Nanobody variants against an acetaldehyde dehydrogenase

The target was a protein from Betaproteobacteria annotated as acetaldehyde dehydrogenase, possibly a single domain of it.

Target sequence: MVERVIPTPAAQALIDTLKKRHGPDLMFYQSHGCCDGSTPMCLKVGEMPLTPQDVRMGELAGVPFYAARAQYEYLQGGQVIIDAKPGGLGTFSLEDGENMHFAGTQRLWTDAESAWLQAHPLPGF

The binder was a nanobody of 115 residues.

Starting sequence: QLQLVESGGGLVQAGGSMRLSCAASRNIADMAAGWHRQAPGKQRELVAKIAYTIPDYADSVKGRFTISRDNTKNTVYLQMNSLKVEDTAVYYCAAADIPYNERYWGQGTQVTVSS

Computed backbone of the complex, before any changes:
């Protein structure tokens, strides 16, 4: 089984903190962005309406992770790894209140992982 | 391009009320909007946000401040009641187009709460 998005231990810990502060009904949204360092936003479910163009890529510590279809297609060449770092960025994301921010990087799939993913596409792909 | 202009700040006695307004240069109904503040010597902090319709508040202002928006006027409001000296800060309006990670700031308005 191949996960398209995973957290580091630091991100797991921050997500657990956010669940304690804000409740379990959270979501991530990965906006469009150039370059490594696009930061997903963590929001309460319902703070941002999702559209049919949004794709559920997986979950981080049980919190669903979404991206626009075009962004998913851009990201599908590798695994998205979400880390947590000190310092707030002045955003509307929930972890800003913890003086923290999430940060994403990507690693390329291996051939075996690519084969598995082609056999197990997301719904509608 | 989006411009945000805050108004309504000034001097107020502790326990008093004040309403801030943020006028946007174009329609922002499809954007999240909110208020941050920065006190002297402190980092800028989120005070209140209203994504599309759901407001959220910092713990320090819950029950005292109310954020709202009037999309027909492209305006976001912050009603501040039961003001405290520690609410003294420059208040900044912000808007964000979350799917495109675009974020806009106003120039700020000073709120000073005297004892």
């Amino acid at each position: 089984m191949v996960e398209r998005v995973i957290p580091t231990p630091a991100a797991q810990a921050l997500i657990d903190t956010l669940k304690k502060r804000h409740g379990p009904d959270l979501m991530f949204y990965q906006s469009h962005g150039c370059c490594d360092g696009s930061t997903p936003m963590c929001l309460k479910v319902g703070e941002m309406p999702l559209t049919p163009q949004d794709v559920r890529m997986g979950e981080l510590a049980g919190v669903p992770f979404y991206a626009a279809r075009a962004q998913y297609e851009y990201l599908q060449g590798g695994q998205v790894i979400i880390d947590a770092k000190p310092g707030g960025l002045g955003t509307f994301s929930l972890e800003d209140g913890e003086n923290m921010h999430f940060a994403g990087t990507q690693r390329l799939w291996t051939d075996a992982e690519s084969a598995w993913l082609q056999a197990h596409p997301l719904p509608g792909f | 391009q989006l411009q945000l202009v805050e108004s309504g700040g000034g001097l107020v006695q502790a326990g008093g009320s004040m309403r801030l307004s943020c006028a946007a240069s174009r329609n922002i109904a499809d954007m999240a909007a909110g208020w941050h503040r920065q006190a002297p010597g402190k980092q800028r902090e989120l005070v209140a946000k209203i994504a599309y319709t759901i407001p959220d508040y910092a713990d320090s202002v819950k029950g005292r401040f109310t954020i709202s928006r009037d999309n027909t006027k492209n305006t976001v409001y912050l009603q501040m009641n039961s003001l405290k000296v520690e609410d003294t800060a420059v208040y900044y309006c912000a808007a964000a187009d979350i799917p495109y990670n675009e974020r806009y700031w106003g120039q700020g308005t000073q709120v000073t709460v005297s004892s």

The site lay mostly on target loops, around H32, from G46 to P49, and from L89 to F92, with M41 and L43 on a strand. The nanobody's CDR2 loop faced target E47, its CDR3 reached target H32, M41 and M48, and both CDR and framework residues surrounded target F92. Numbering runs sequentially along each chain and follows no antibody scheme.

All structures here were predicted, and each verdict on binding was computed from them rather than measured. Each variant was compared with the best one up to that point, called the working design.

1. With P99L, the binder ended up binding worse in the prediction. This CDR3 proline had rested against target M48 and made a backbone hydrogen bond with target H32. Leucine kept the bond but traded M48 for target Y29, suggesting that proline's fit or rigidity suited the loop better. Proline stayed.

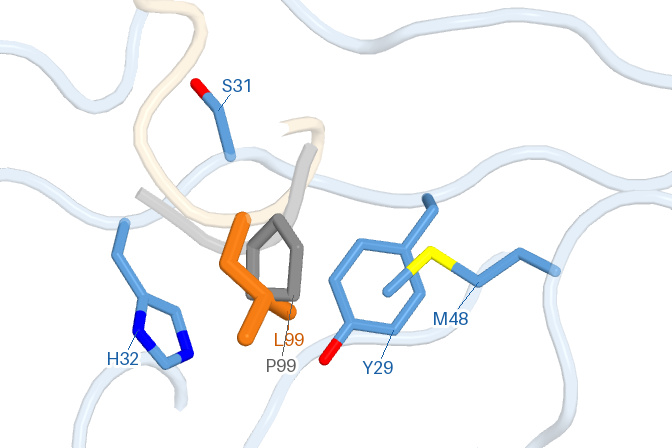
P99L near target Y29, S31, H32 and M48, with the old side chain gray, the new one orange and target residues blue. Only one of the repeated predictions is pictured each time, with dashes for its possible hydrogen bonds; the text counts only contacts that most of the models share.

2. After A33V, the binder was predicted to bind much as before. Alanine and valine at this CDR1 position both only grazed target F92. Binder Y52 gained a backbone hydrogen bond with target E47, to no evident benefit, and the edit was not kept.

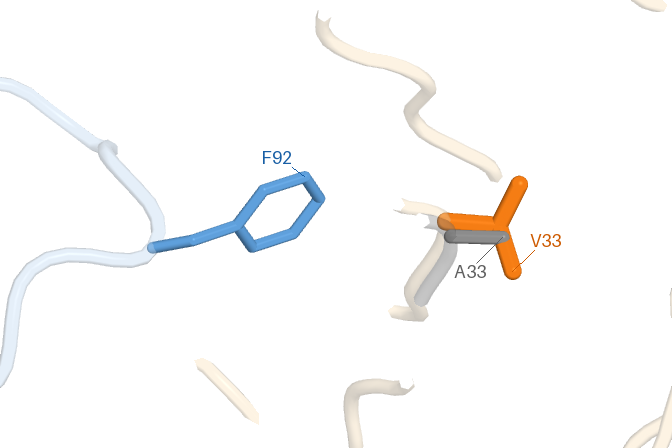
A33V beside target F92.

3. For the A33L variant, expected binding was on par with the working design's. Even the longer leucine hardly reached target F92, so extra hydrophobic bulk here seemed to add little to the interface. Alanine remained.

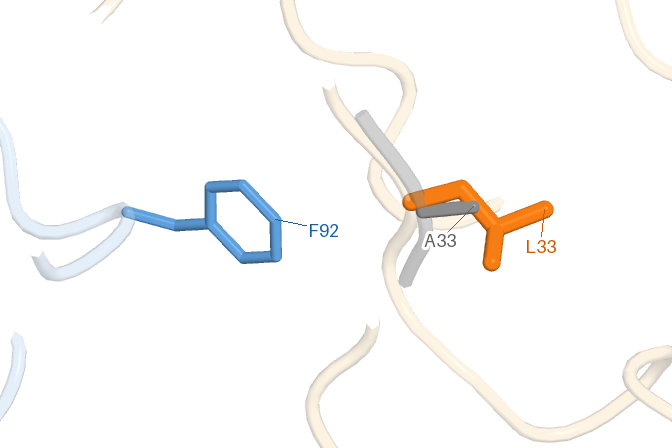
A33L beside target F92.

4. When Y52W was introduced, predicted binding held steady. The CDR2 tyrosine had lain against target M48 and P49, and tryptophan kept both while adding target E47. The larger ring brought no clear advantage and was set aside.

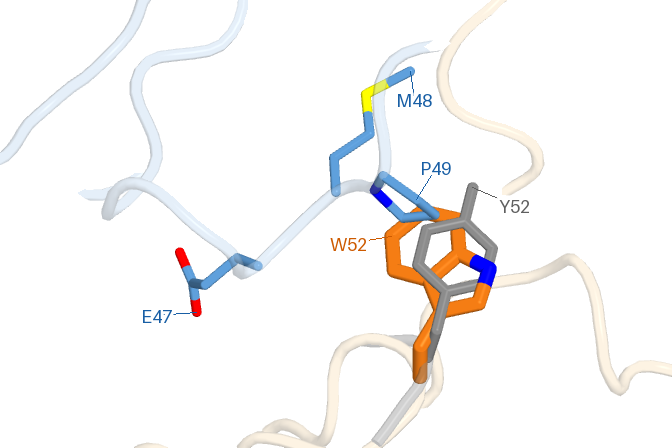
Y52W with target E47, M48 and P49.

5. R103T left modelled binding essentially unchanged. The CDR3 arginine had leaned on target T91, whereas threonine found no lasting partner. Binder Y52 also lost target M48, while binder P99 settled against target H32. The arginine's contact appeared dispensable in this setting, but the edit was not adopted.

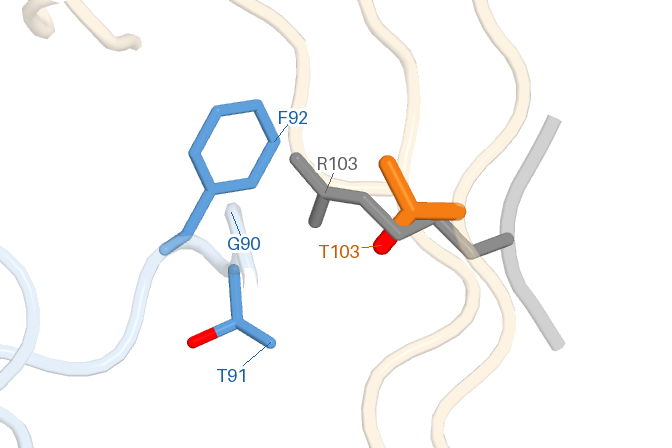
R103T with target G90, T91 and F92.

6. A32E lowered predicted affinity. Glutamate kept this CDR1 position's contact with target F92 but placed a negative charge near target E47. Repulsion probably contributed, as may the loss of binder Y52's contact with target M48. A new hydrogen bond from binder H36 to the target T91 backbone did not compensate, and alanine stayed.

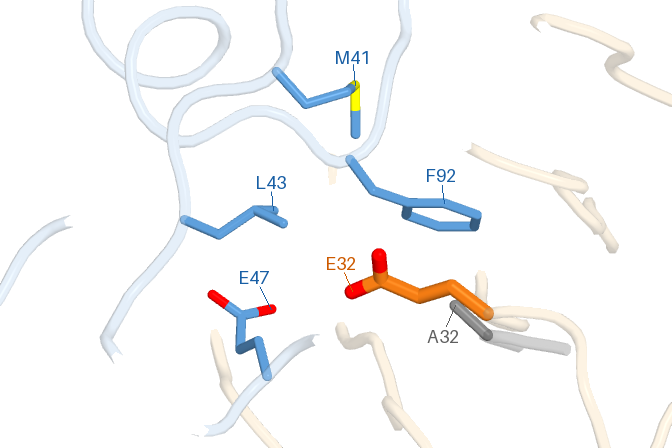
A32E among target M41, L43, E47 and F92.

7. As for Y52N, the binder ended up binding better in the prediction. Asparagine gave up tyrosine's contacts with target M48 and P49, instead lying against target E47 and hydrogen bonding to the target G46 backbone. A short amide plausibly suited the loop's exposed backbone. Binder I98 and P99 also gained packing against target L43 and H32, respectively, and binder D56 no longer sat near the like charge of target E47. Y52N entered the working design.

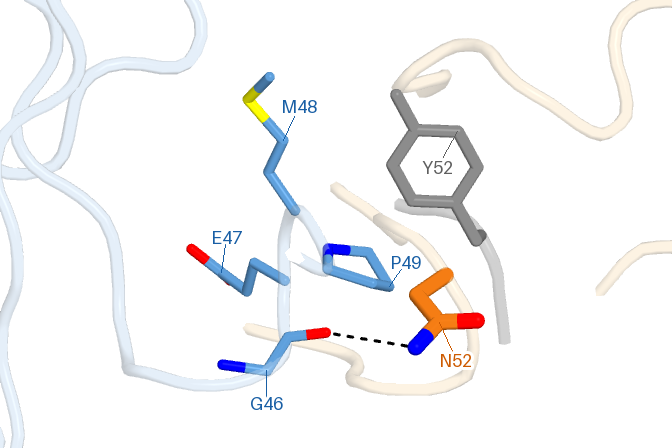
Y52N with target G46, E47, M48 and P49.

8. After A51R, the binder was predicted to bind far more loosely. The CDR2 alanine had sat against target E47. Arginine added a salt bridge to that residue and a hydrogen bond to its backbone, but binder N52 lost its packing there. Despite further new contacts with target L89, T91 and G97, the long side chain apparently crowded a close fit. It was rejected.

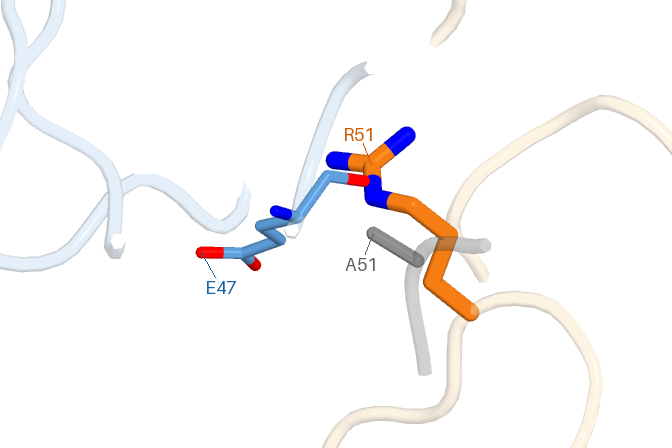
A51R beside target E47.

9. For the A51K variant, expected binding was far weaker than the working design's. Lysine touched target E47, as alanine had, without forming a salt bridge, and binder N52 and I54 both lost their packing on it. This again suggested too little room for a long side chain, and alanine was retained.

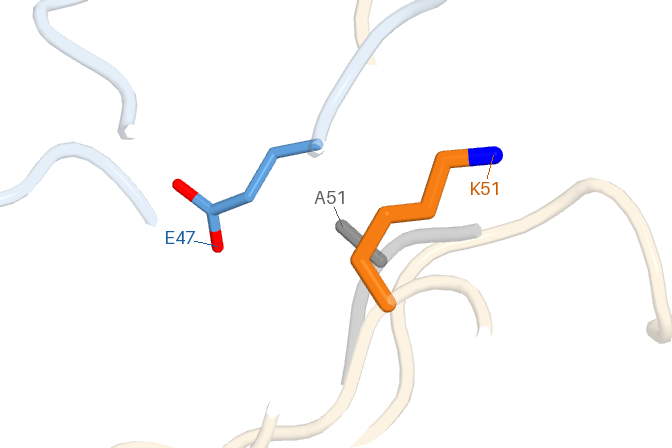
A51K beside target E47.

10. When K49Y was introduced, predicted binding declined. The CDR2 lysine had linked two target loops through a salt bridge to E47 and a hydrogen bond to the F92 backbone. Tyrosine touched both residues and hydrogen bonded to E47, but lacked the charge pairing and the backbone bond, which probably explained the decline. Lysine stayed.

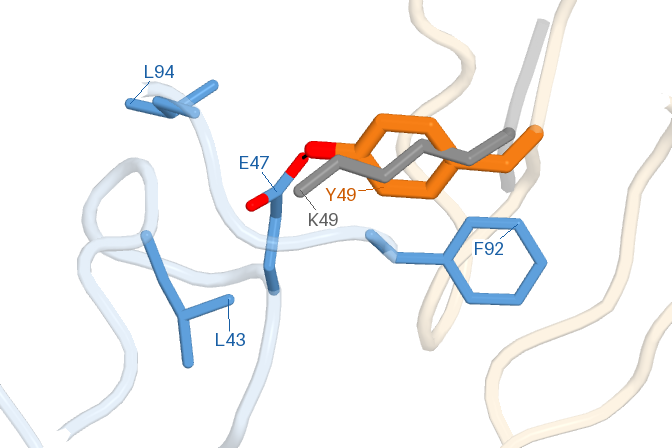
K49Y among target L43, E47, F92 and L94.

11. Modelled binding was weakened by N52F. Phenylalanine rested on target P49, giving up asparagine's hydrogen bond to target G46 and its contact with target E47. Together with tyrosine and tryptophan, this suggested that the position rewarded a small polar group over aromatic surface. Asparagine remained.

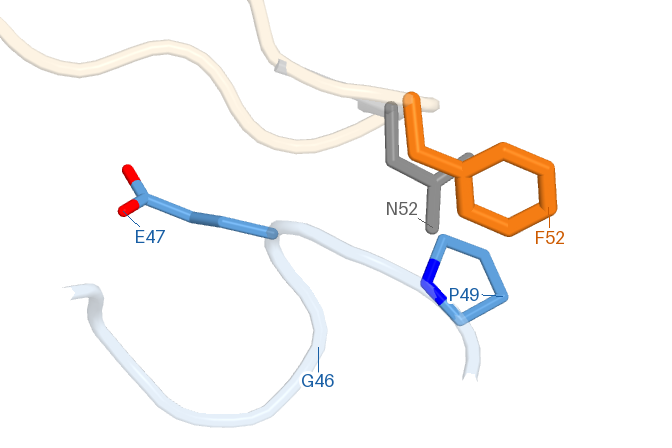
N52F with target G46, E47 and P49.

12. I54N brought predicted affinity down. In the working design, this CDR2 isoleucine covered target G46 and E47, whereas asparagine only skimmed that loop. The amide that had helped two positions earlier seemed a poor substitute for nonpolar packing here, and it was dropped.

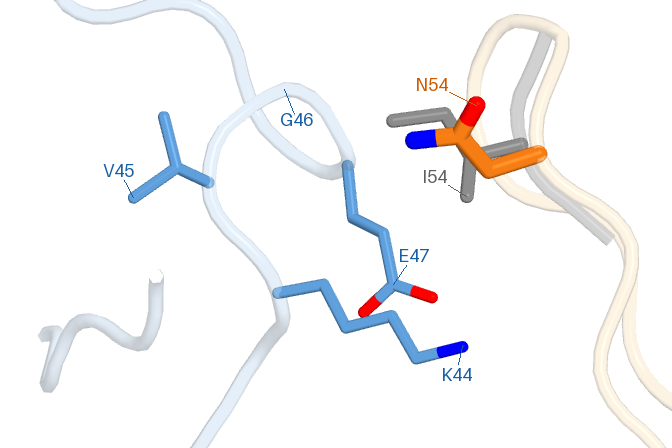
I54N with target K44, V45, G46 and E47.

13. With N101S, the binder ended up with worse predicted binding. The CDR3 asparagine had hydrogen bonded to the target G37 backbone, while the shorter serine held no stable contact. Binder I98 also lost target M41, and binder P99 lost its backbone bond with target H32. Asparagine may therefore have steadied the whole loop, and it stayed.

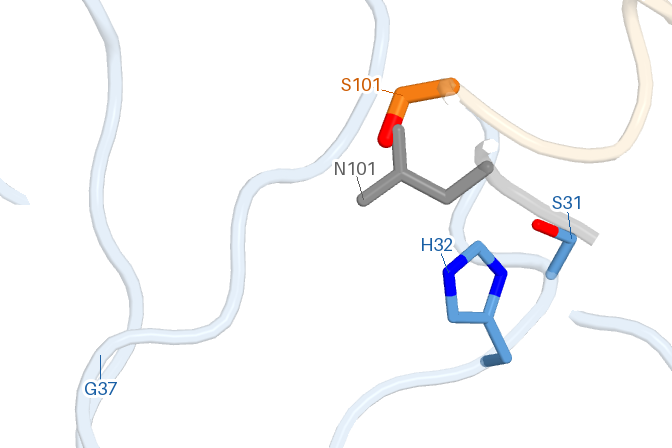
N101S with target S31, H32 and G37.

14. After A96H, the binder was predicted to bind more tightly. Alanine at this CDR3 position had reached only target F92. Histidine kept that contact and extended to target M41 and T91, its ring probably filling space that a methyl group had left open. A96H joined Y52N in the working design.

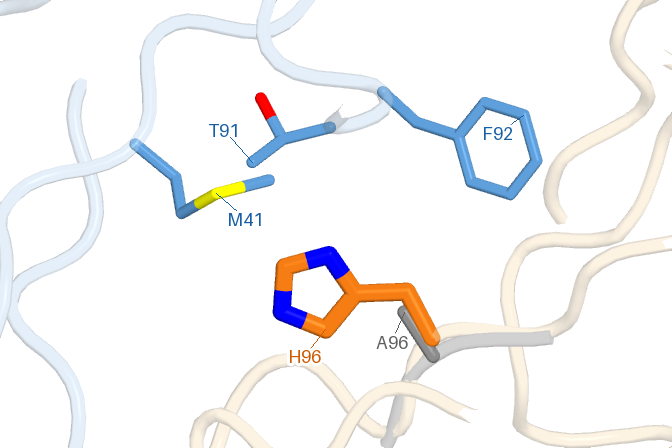
A96H among target M41, T91 and F92.

15. For the G34P variant, expected binding was weaker than the working design's. Proline pressed on target F92, which the CDR1 glycine had only brushed. Binder H96 and R103 gained bonds to the target backbone, but binder A32 and L46 lost F92, and H96 lost target M41. The rigid ring may have distorted the pocket around F92, and glycine was kept.

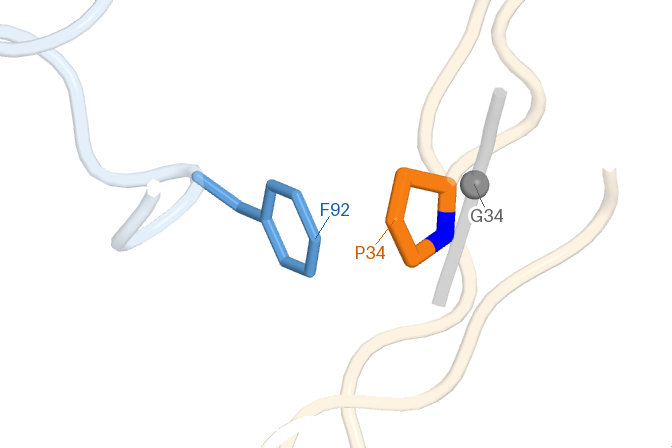
G34P beside target F92.

16. When A51R was introduced into the working design, now carrying H96, predicted binding declined sharply. Arginine touched target E47 without a salt bridge this time. Binder N52 lost its packing on target E47 and P49, and binder D56 lost its salt bridge with target K44. Crowding again seemed likely, and alanine stayed.

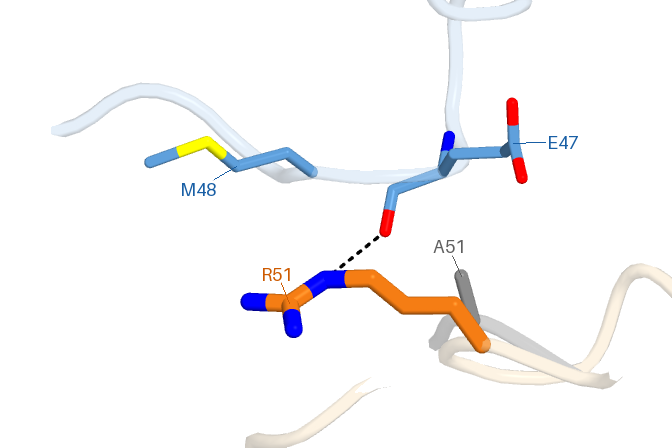
A51R with target E47 and M48.

17. I54Y left computed binding essentially unchanged. Tyrosine covered target G46 and E47 just as isoleucine had. Set beside I54N, this suggested that the position needed a sizeable packing surface, whether aliphatic or aromatic. Isoleucine remained.

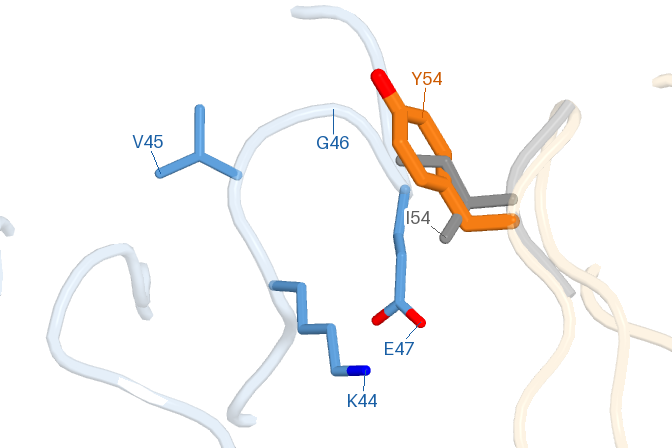
I54Y with target K44, V45, G46 and E47.

18. A94G raised predicted affinity. Removing the methyl group at the base of CDR3 nearly abolished this position's contact with target F92, and binder A32 lost F92 too. However, binder W105 now met F92, binder L46 reached target G97, and binder H96 hydrogen bonded to the target T91 backbone. The extra room or flexibility probably let the target loop settle differently. A94G was carried forward.

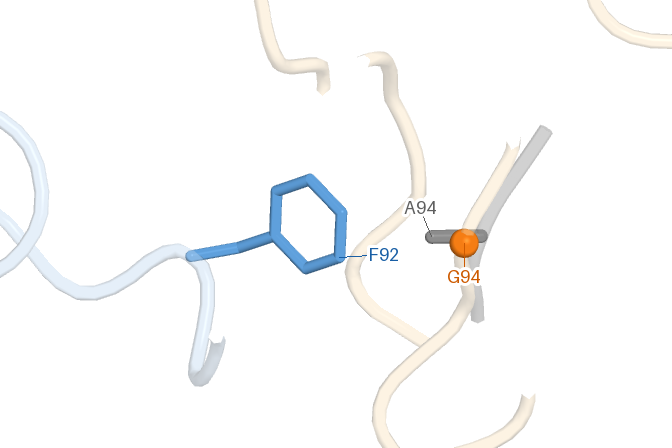
A94G beside target F92.

19. As for H96V, the binder ended up binding far worse in the prediction. Valine touched target M41 and F92 but lost histidine's packing and hydrogen bond at target T91. Hydrogen bonds from binder Q43 to target N99 and from binder N101 to target G37 also disappeared. Histidine's reach and polar ring apparently offered what neither alanine nor valine could, and it stayed.

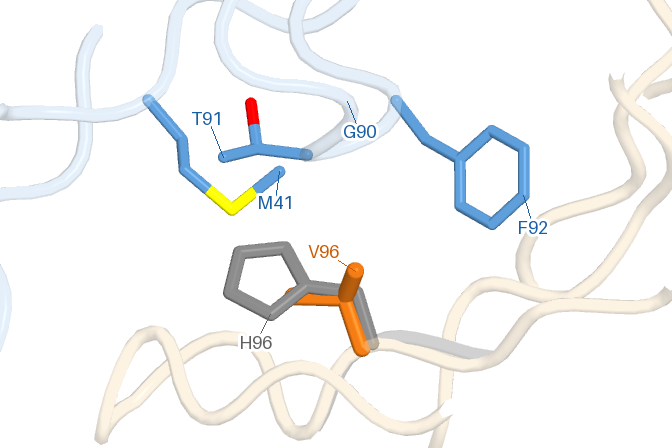
H96V among target M41, G90, T91 and F92.

The best design overall was Y52N+A94G+A96H, predicted to bind far better than the start and with a confidently modelled interface.

Final sequence: QLQLVESGGGLVQAGGSMRLSCAASRNIADMAAGWHRQAPGKQRELVAKIANTIPDYADSVKGRFTISRDNTKNTVYLQMNSLKVEDTAVYYCGAHDIPYNERYWGQGTQVTVSS

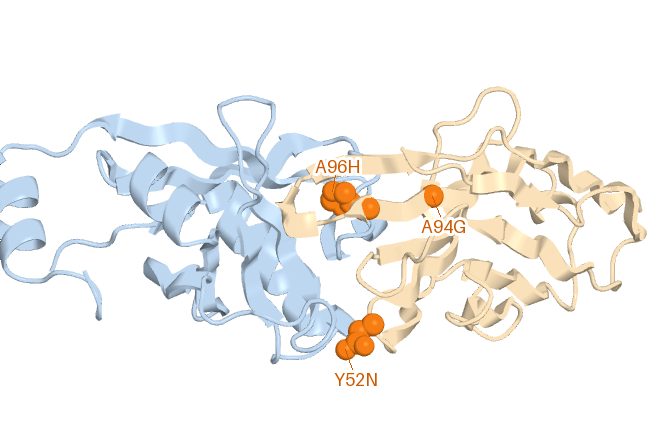
The final complex, with the target pale blue, the binder pale orange and the side chains that differ from the start as orange spheres.

The predictions favored a binder that enclosed target F92 and fitted closely along the loop bearing target E47. Binder H36, L46 and W105 surrounded F92, and the positively charged K49 tied it to E47. Binder D59 paired with target R21 and binder Q43 with target N99, although none of these framework positions was varied.

In the binder's CDR2, the preferred side chains were lysine at 49, a small alanine at 51, a hydrogen-bonding asparagine at 52, and isoleucine or tyrosine at 54. In CDR3, they were glycine at 94, histidine at 96, proline at 99 and asparagine at 101, with I98 covering the hydrophobic target residues M41, L43 and M48. Many of the favored hydrogen bonds went to the target's backbone.

On the binder, the predictions argued against long positive side chains at 51, a negative charge at 32, proline at 34, aromatic rings at 49 or 52, a small polar residue at 54 and valine at 96. Extra bulk at 33 gained nothing. A new contact, even a salt bridge, tended not to pay when neighboring residues lost their own hold on the target.